Researcher: The target is an ArsR/SmtB family transcription factor from Bacillales, possibly just one domain of it. The site is a mostly helical surface with adjoining loops, and the binder is a nanobody.

Target sequence: MNENIAKIASLISDTSRATILVHLMDGRAHPATKLAHVAKIKPQTASFHLNKLYEAQIVEVEKHGRHRYYKLTNHELAESLEKLLYIAPCEPIRSFKQAKANKKIQY

Starting nanobody: QVQLVESVGGLVQPGDSLRLSCAASGPTFDYYSYAWFRQVPGKEREFVSHIGVYGTTVYADSVEGRFTISRDSAKRTVYLQMNTLAPEDTAAYYCAAARRIIEDGRVVLLISSWGQGTLVTVSS

Backbone model:
């Protein structure tokens, strides 16, 4: 049985997957291409991570035309992730304009 | 962009309570976290409190135990309940719509928009 806390922790310990999950915490569905850009990884690598999260039932996939959108659907996990984020030191406040200039994709 | 409008502040006496509200326009209220900041003239904006998308709260040490942040999705409004006010709490208070993100392995608070600010004066 693979329902232990170590498996859940391993799914969120990867830097790319953690970045993707945090971006999905706004509760909206996001296209895989934007998630790849947010995590600064290739589309194929992003698909690999998203499939791992989907198979673990952490995200759902929605098809909108020819594009796949991913959404965080486990509210208990989302709440737990938020608390973990609030434990981590938070960098100084950044303007939306500055953050947008630092990223290659739109939010 | 979400637009934010703070309630009118006020002039109060030490020990009084005051509740600020911040109304958010548009359908995206639930997608943001929200923060309160304050600024005394001639000083930098100072963090006061933050409430996450899922309700996690954080307070500056100077206000913890006295101030309470909350959010109401039905009213699309964020509140700051300020109890046991002291002259040191005199400032312009600003609400902000924000998100915590991970950027280059670090947690960053990204501010999407600011309210216009509202003055709270605590005088003896």
């Amino acid at each position: 049985m693979n329902e232990n806390i170590a498996k859940i922790a391993s799914l969120i310990s990867d830097t790319s997957r953690a970045t993707i999950l945090v971006h999905l915490m706004d509760g909206r569905a996001h296209p895989a291409t934007k998630l790849a850009h947010v995590a600064k990884i290739k589309p194929q690598t992003a698909s690999f991570h998203l499939n791992k999260l989907y198979e673990a039932q952490i995200v759902e996939v929605e098809k909108h035309g020819r594009h796949r959108y991913y959404k965080l659907t486990n509210h208990e996990l989302a709440e737990s992730l938020e608390k973990l984020l609030y434990i981590a030191p938070c960098e100084p406040i950044r303007s939306f304009k500055q953050a947008k200039a630092n990223k290659k994709i739109q939010y | 962009q979400v637009q934010l409008v703070e309630s009118v502040g006020g002039l109060v006496q030490p020990g009084d309570s005051l509740r600020l509200s911040c109304a958010a326009s548009g359908p995206t209220f639930d997608y943001y976290s929200y923060a309160w900041f304050r600024q005394v003239p001639g000083k930098e904006r100072e963090f006061v409190s933050h409430i996450g998308v899922y309700g996690t709260t954080v307070y500056a040490d100077s206000v913890e135990g006295r101030f309470t942040i909350s959010r109401d999705s039905a009213k699309r409004t964020v509140y700051l309940q300020m109890n046991t006010l002291a002259p040191e709490d005199t400032a312009a208070y600003y609400c902000a719509a924000a998100r915590r993100i991970i950027e280059d392995g670090r947690v960053v608070l990204l501010i999407s928009s600011w309210g216009q600010g509202t003055l709270v004066t605590v005088s003896s």

Numbering runs sequentially along each chain, with no antibody scheme. How does the nanobody sit?

Modeller: Its CDR2 loop gathers around the target's Glu82 and Tyr86, CDR3 stretches across target Val22, Leu85 and Glu91, and CDR1 meets target Asp26 and Arg28. All structures and binding effects here are computed predictions, not laboratory measurements. Each variant is compared with the parent, the best design so far.

Researcher: What happens with Tyr54Asn in CDR2, plus Glu103Asp and Val107Asn in CDR3?

Modeller: The modelled interface deteriorates sharply, and no reliable pose emerges. In the parent, Tyr54 lies against target Met25, Ala78, Glu79 and Glu82, Glu103 forms a salt bridge with target Arg94, and Val107 rests on target Leu85 and Cys90. Both asparagines sacrifice nonpolar surface and aspartate shortens the acid's reach, so any of them could contribute.

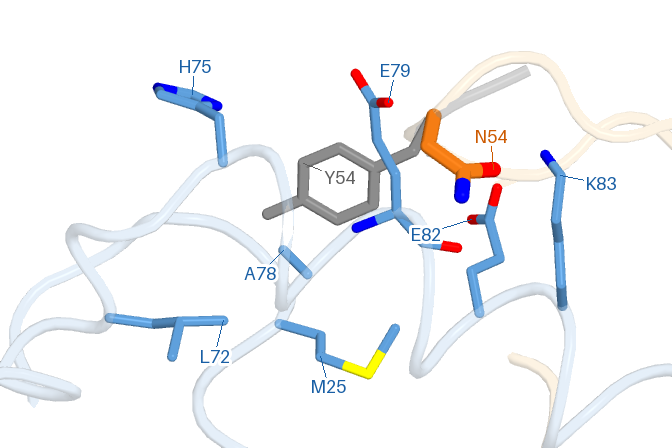
Tyr54Asn laid onto the parent's pose near target Met25 and Glu82, with the old side chain gray, the new one orange and target residues blue. Only one of the repeated predictions is pictured each time, with dashes for its possible hydrogen bonds; the text goes by what most predictions agree on, which may be fewer bonds.

Researcher: And Val53Asn in CDR2 with Val107Arg?

Modeller: The modelled interface holds about level, so the parent stays. Asn53 keeps valine's backbone hydrogen bond to target Glu82. Arg107 loses the backbone pairing with target Glu91 but hydrogen-bonds to the backbone of target Leu85 and Tyr86. The pose shifts, and gains and losses elsewhere may cancel.

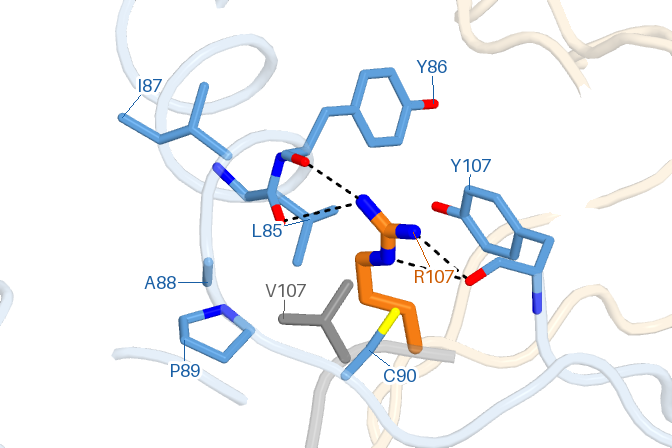
Val107Arg beside target Leu85, Tyr86 and Cys90.

Researcher: How about Gly52Arg, Tyr54Ala and Arg100Lys?

Modeller: Together they make the modelled interface deteriorate badly, leaving the placement uncertain. The parent's Gly52 makes a backbone hydrogen bond to target Tyr86, where arginine may not fit. Alanine removes the broad Tyr54 ring, and lysine alters a side chain lying on target Tyr86 and Cys90. Their effects cannot be separated.

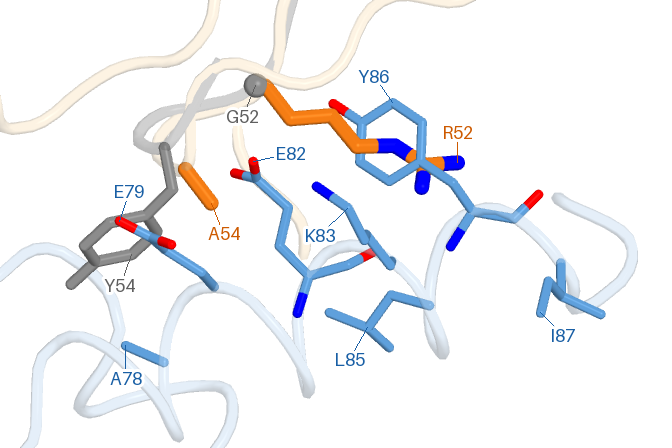
Tyr54Ala and Gly52Arg laid onto the parent's pose near target Glu82 and Tyr86.

Researcher: What do His50Leu, Gly55Arg and Ile102Arg do?

Modeller: The modelled interface deteriorates greatly, with no dependable pose. Leucine cannot reproduce the hydrogen bond from His50 to target Tyr86, and arginine adds bulk where the Gly55 backbone meets target Glu82. Ile102 sits on target Ala18, Val22 and Leu85, a hydrophobic patch that probably suits a charge poorly.

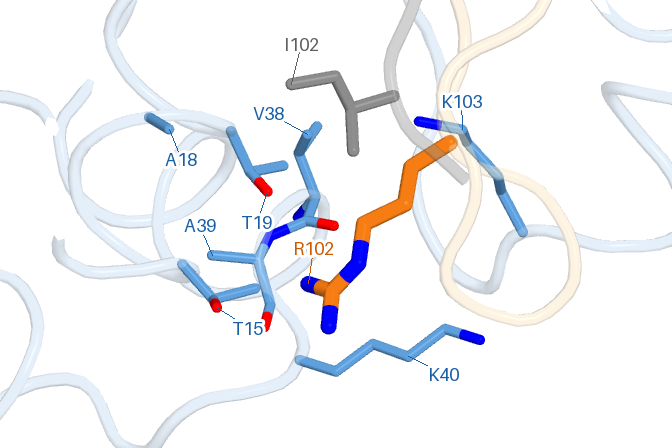
Ile102Arg laid onto the parent's pose near target Ala18 and Thr19.

Researcher: And Ile102Leu alone?

Modeller: It leaves the modelled interface essentially unchanged and is not kept. Leucine covers the same hydrophobic patch and adds target Thr19, while the binder's Arg106 and Val108 lose contacts with target Glu91. Either branched shape seems acceptable.

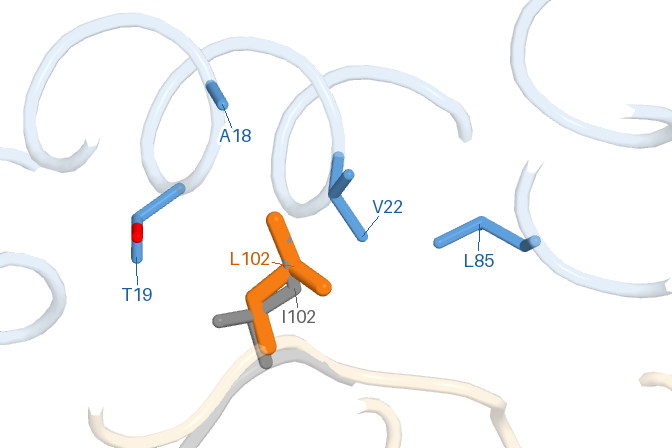
Ile102Leu among target Ala18, Thr19, Val22 and Leu85.

Researcher: What about Gly52Tyr and Thr56Ala, both in CDR2?

Modeller: A steep deterioration of the modelled interface follows, without a credible pose. The parent's Thr56 hydrogen-bonds to target Glu82 through both backbone and side chain, and leans on target Lys83 and Tyr86. Alanine lacks the hydroxyl and much of that surface, while a ring at 52 may crowd the loop.

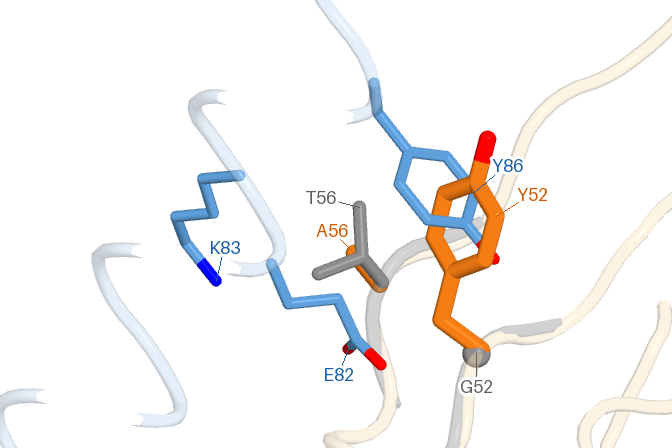
Thr56Ala and Gly52Tyr laid onto the parent's pose near target Glu82, Lys83 and Tyr86.

Researcher: Suppose we take Ser33Gly in CDR1 with Tyr54Glu and Asp104Arg?

Modeller: The modelled interface deteriorates severely, and no placement is convincing. Ser33 only grazes target Tyr86 in the parent, but the other mutations change charges. Glu54 would face target Glu79 and Glu82, and Arg104 would turn a salt bridge with target Lys40 into a pair of positive charges. Repulsion is plausible at either spot.

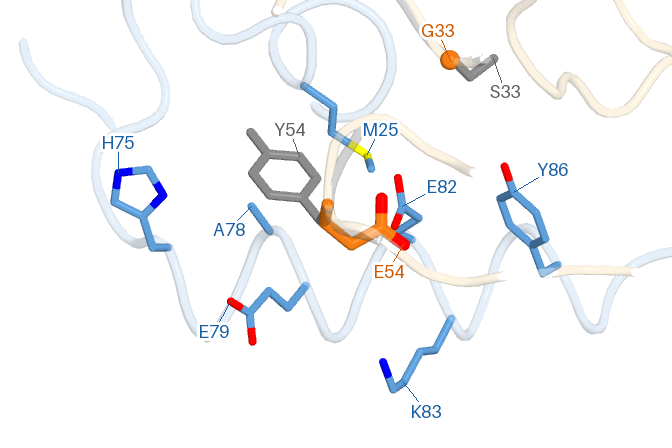
Tyr54Glu and Ser33Gly laid onto the parent's pose near target Glu79, Glu82 and Tyr86.

Researcher: How do Ile101Pro, Glu103Ser and Arg106Thr fare in CDR3?

Modeller: They bring a large deterioration in the modelled interface, whose geometry becomes uncertain. Serine and threonine cannot maintain the parent's salt bridges to target Arg94 and Glu91, respectively. Ile101 merely brushes target Val22, but proline restricts the backbone and could reshape the loop.

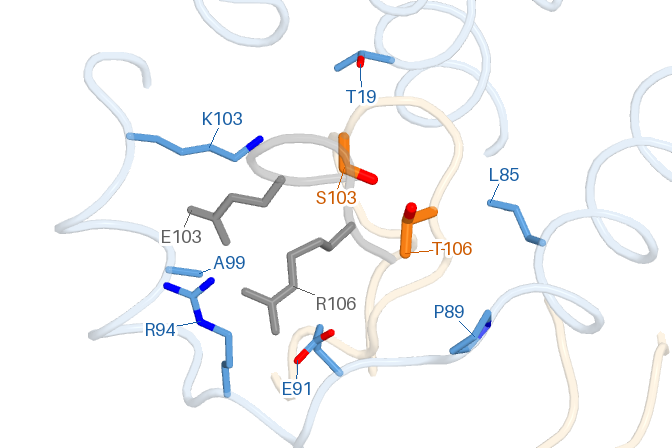
Glu103Ser and Arg106Thr laid onto the parent's pose near target Glu91 and Arg94.

Researcher: What does Val107Arg do by itself?

Modeller: The modelled interface deteriorates drastically, with no trustworthy pose. A long, charged side chain replaces the compact valine on target Leu85 and Cys90. Yet the same mutation is tolerated alongside Val53Asn, so its effect appears to depend on context. The contacts do not explain why.

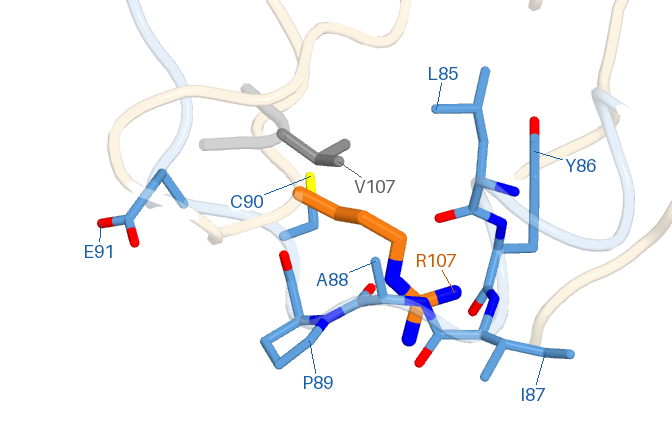
Val107Arg laid onto the parent's pose near target Leu85, Cys90 and Glu91.

Researcher: And Ser33Arg, Tyr54Phe and Arg106Tyr?

Modeller: Here the modelled interface deteriorates heavily, and the pose is unreliable. Phenylalanine keeps the ring at 54 but lacks the hydroxyl for hydrogen bonding to the target's Met25 backbone. Tyr106 also forfeits the charge pairing with target Glu91, and Arg33 adds bulk near target Tyr86, so the hydroxyl cannot be singled out.

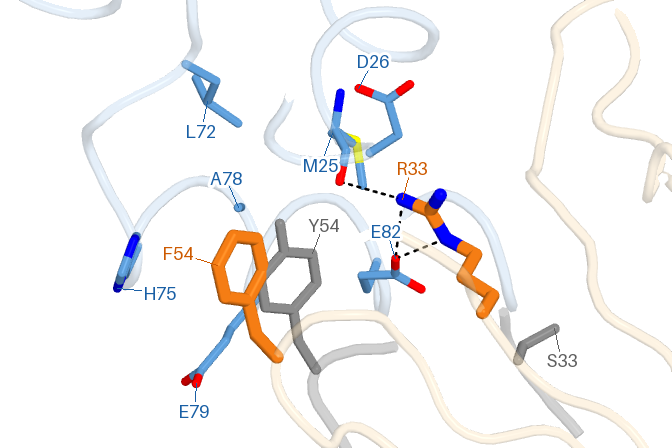
Tyr54Phe and Ser33Arg near target Met25, Asp26 and Glu82.

Researcher: What comes of Tyr31His in CDR1, with Ile102Leu and Val108Gly?

Modeller: The modelled interface improves, and this variant becomes the parent. Tyr31 lies against target Asp26 and Arg28; histidine keeps the Arg28 contact and hydrogen-bonds to the Asp26 backbone. Leu102 covers target Ala18, Thr19 and Val22, while Gly108 gives up valine's packing on target Glu91 and Arg94. The pose moves, and the binder's Arg99 gains a hydrogen bond to target His23. Since Ile102Leu alone is neutral, the benefit probably involves the new polar contacts or a more flexible CDR3.

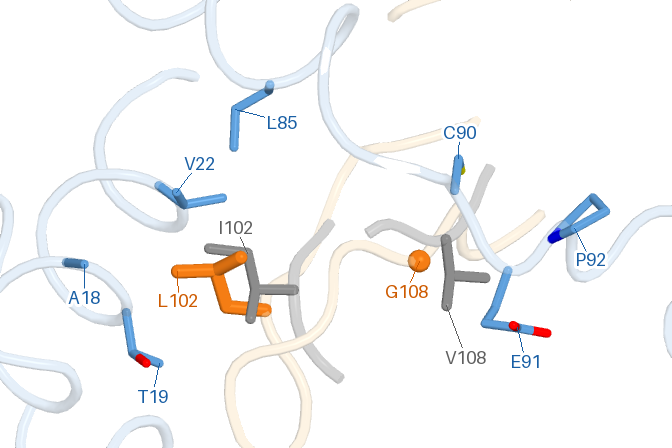
Ile102Leu and Val108Gly near target Ala18, Val22 and Glu91.

Researcher: From that parent, what about Gly55Arg, Thr56Arg and Leu110Tyr?

Modeller: The modelled interface deteriorates dramatically, with no well-supported pose. Leu110 hardly reaches target Ile93 in the parent, whereas Gly55 and Thr56 both hydrogen-bond to target Glu82. Arginines might seem suited to that acid, but two adjacent ones could crowd the turn or repel target Lys83.

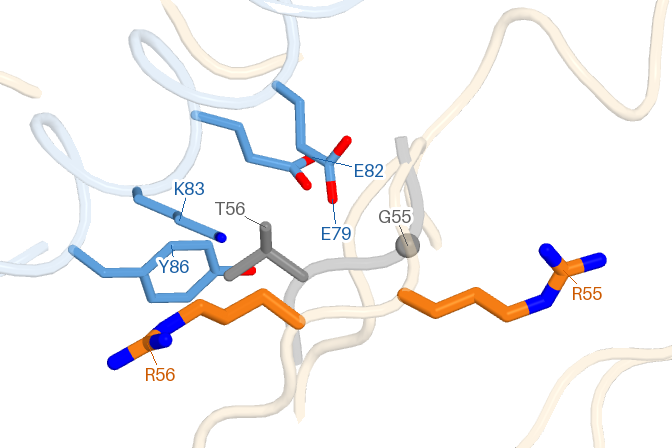
Thr56Arg and Gly55Arg near target Glu79, Glu82 and Lys83.

Researcher: And Arg100Gln alone, in CDR3?

Modeller: This mutation improves the modelled interface and is carried forward. Glutamine rests on target Leu85 and Tyr86 just as arginine does, so a shorter, neutral side chain may suit this largely nonpolar spot better. As the pose adjusts, the binder's Val107 gains contact with target Leu85. However, its Gly52 loses the hydrogen bond to target Tyr86 and its Arg106 approaches target Arg94, so the contacts give only a partial explanation.

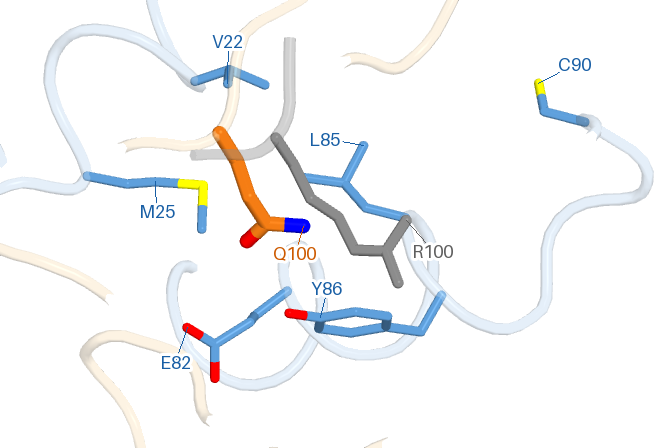
Arg100Gln beside target Glu82, Leu85 and Tyr86.

Researcher: What is the effect of His31Gln and Gly105Thr?

Modeller: The modelled interface deteriorates, so both are dropped. Gln31 hydrogen-bonds to target Arg28 in place of histidine's bond to the Asp26 backbone. Position 105 only skims target Thr15 either way. In the shifted pose, the binder's Arg99 loses packing on target Asp26 and nears the like-charged Arg28, which may contribute.

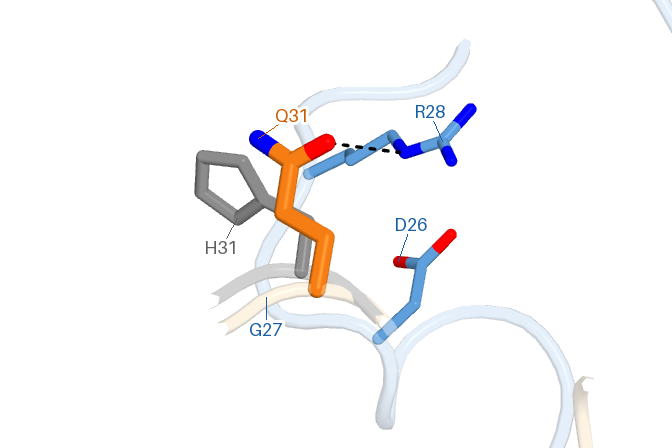
His31Gln beside target Asp26, Gly27 and Arg28.

Researcher: How about Gly52Asn, Gln100His and Glu103Asp?

Modeller: With these, the modelled interface deteriorates profoundly and the placement is doubtful. Asparagine adds a side chain where Gly52 lightly touches target Glu82 and Tyr86. Histidine puts a rigid ring where Gln100 meets target Leu85 and Tyr86, and aspartate may fall short of target Lys40, the salt-bridge partner of Glu103 in this parent. No single cause stands out.

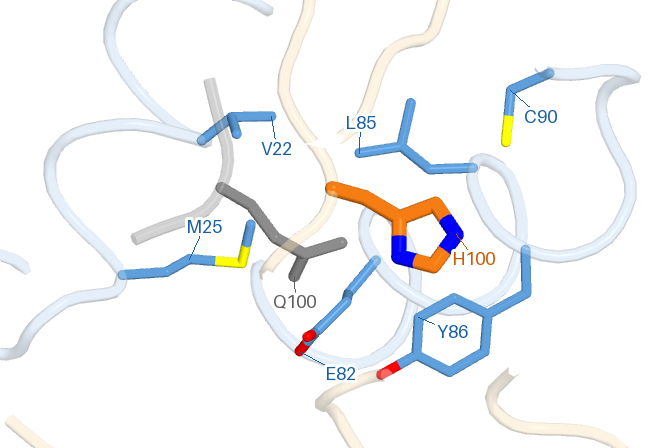
Gln100His near target Glu82, Leu85 and Tyr86.

Researcher: What happens with Val53Asn and Thr56Lys?

Modeller: The modelled interface improves, and both mutations enter the parent. Both positions keep their backbone hydrogen bonds to target Glu82. Lysine loses threonine's side-chain bond but still lies along target Glu82, Lys83 and Tyr86, and its charge may complement the acid. With the pose shifted, the binder's Gln100 hydrogen-bonds to target Glu82 and its Tyr54 reaches target His75, although His31 loses its bond to target Asp26. Neither mutation can take sole credit.

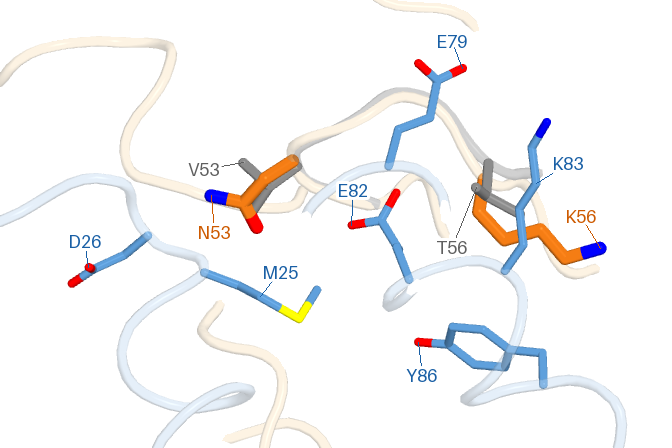
Thr56Lys and Val53Asn near target Glu82, Lys83 and Tyr86.

Researcher: And Val58Arg in CDR2 with Val107Arg?

Modeller: There is no appreciable change in the modelled interface, and the parent stands. Arg58 stays on target Tyr86, as valine does. Arg107 keeps the contacts with target Leu85 and Tyr86 and adds a hydrogen bond to the Tyr86 backbone. Once more it is tolerated with Asn53 present, but the extra bond brings no net benefit.

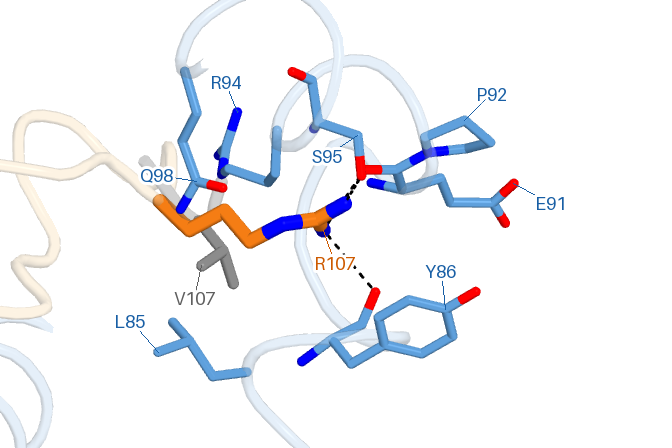
Val107Arg near target Leu85, Tyr86 and Glu91.

Researcher: What about His31Tyr with Val58Arg?

Modeller: This pair makes the modelled interface deteriorate and is not kept. Tyr31 touches target Arg28 as histidine does, and Arg58 extends from target Tyr86 to Cys90. But the pose shifts, and the binder's Gln100 loses its hydrogen bond and packing with target Glu82. That loss may outweigh the gains, which include a salt bridge from Arg106 to target Glu91.

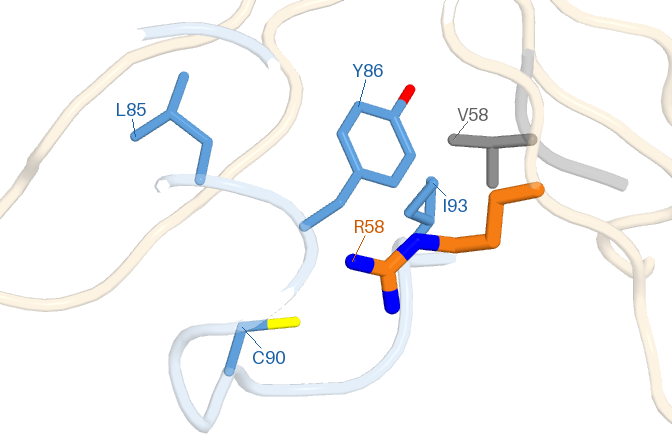
Val58Arg near target Tyr86 and Cys90.

Researcher: Which design is best overall?

Modeller: The one carrying Tyr31His, Val53Asn, Thr56Lys, Arg100Gln, Ile102Leu and Val108Gly. Its modelled interface is confidently predicted and greatly improved over the start.

Final sequence: QVQLVESVGGLVQPGDSLRLSCAASGPTFDHYSYAWFRQVPGKEREFVSHIGNYGKTVYADSVEGRFTISRDSAKRTVYLQMNTLAPEDTAAYYCAAARQILEDGRVGLLISSWGQGTLVTVSS

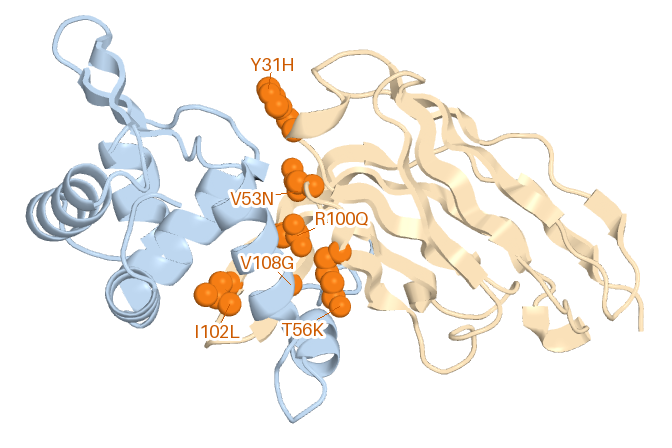
The whole final complex, with the target pale blue, the binder pale orange and side chains that differ from the start as orange spheres.

Researcher: So what does this target want from a binder?

Modeller: The predictions favor a CDR2 whose backbone at 53 through 56 hydrogen-bonds to target Glu82, with Tyr54 spread over target Met25, Ala78 and Glu79, and with Asn53 and Lys56 as a pair. In CDR3, they favor neutral Gln100 bonding to target Glu82 and Tyr86, leucine or isoleucine at 102 on the hydrophobic patch around target Val22, and compact Val107 on target Leu85 and Tyr86. The binder's Arg99 engages target His23 and Asp26, while histidine is the preferred residue at 31, beside target Arg28.

They argue against replacing Tyr54, enlarging Gly52 or Gly55, or putting a charge at 102, though those mutations appear only in combinations. Arginine at 107 is neutral at best and very costly alone in the starting design.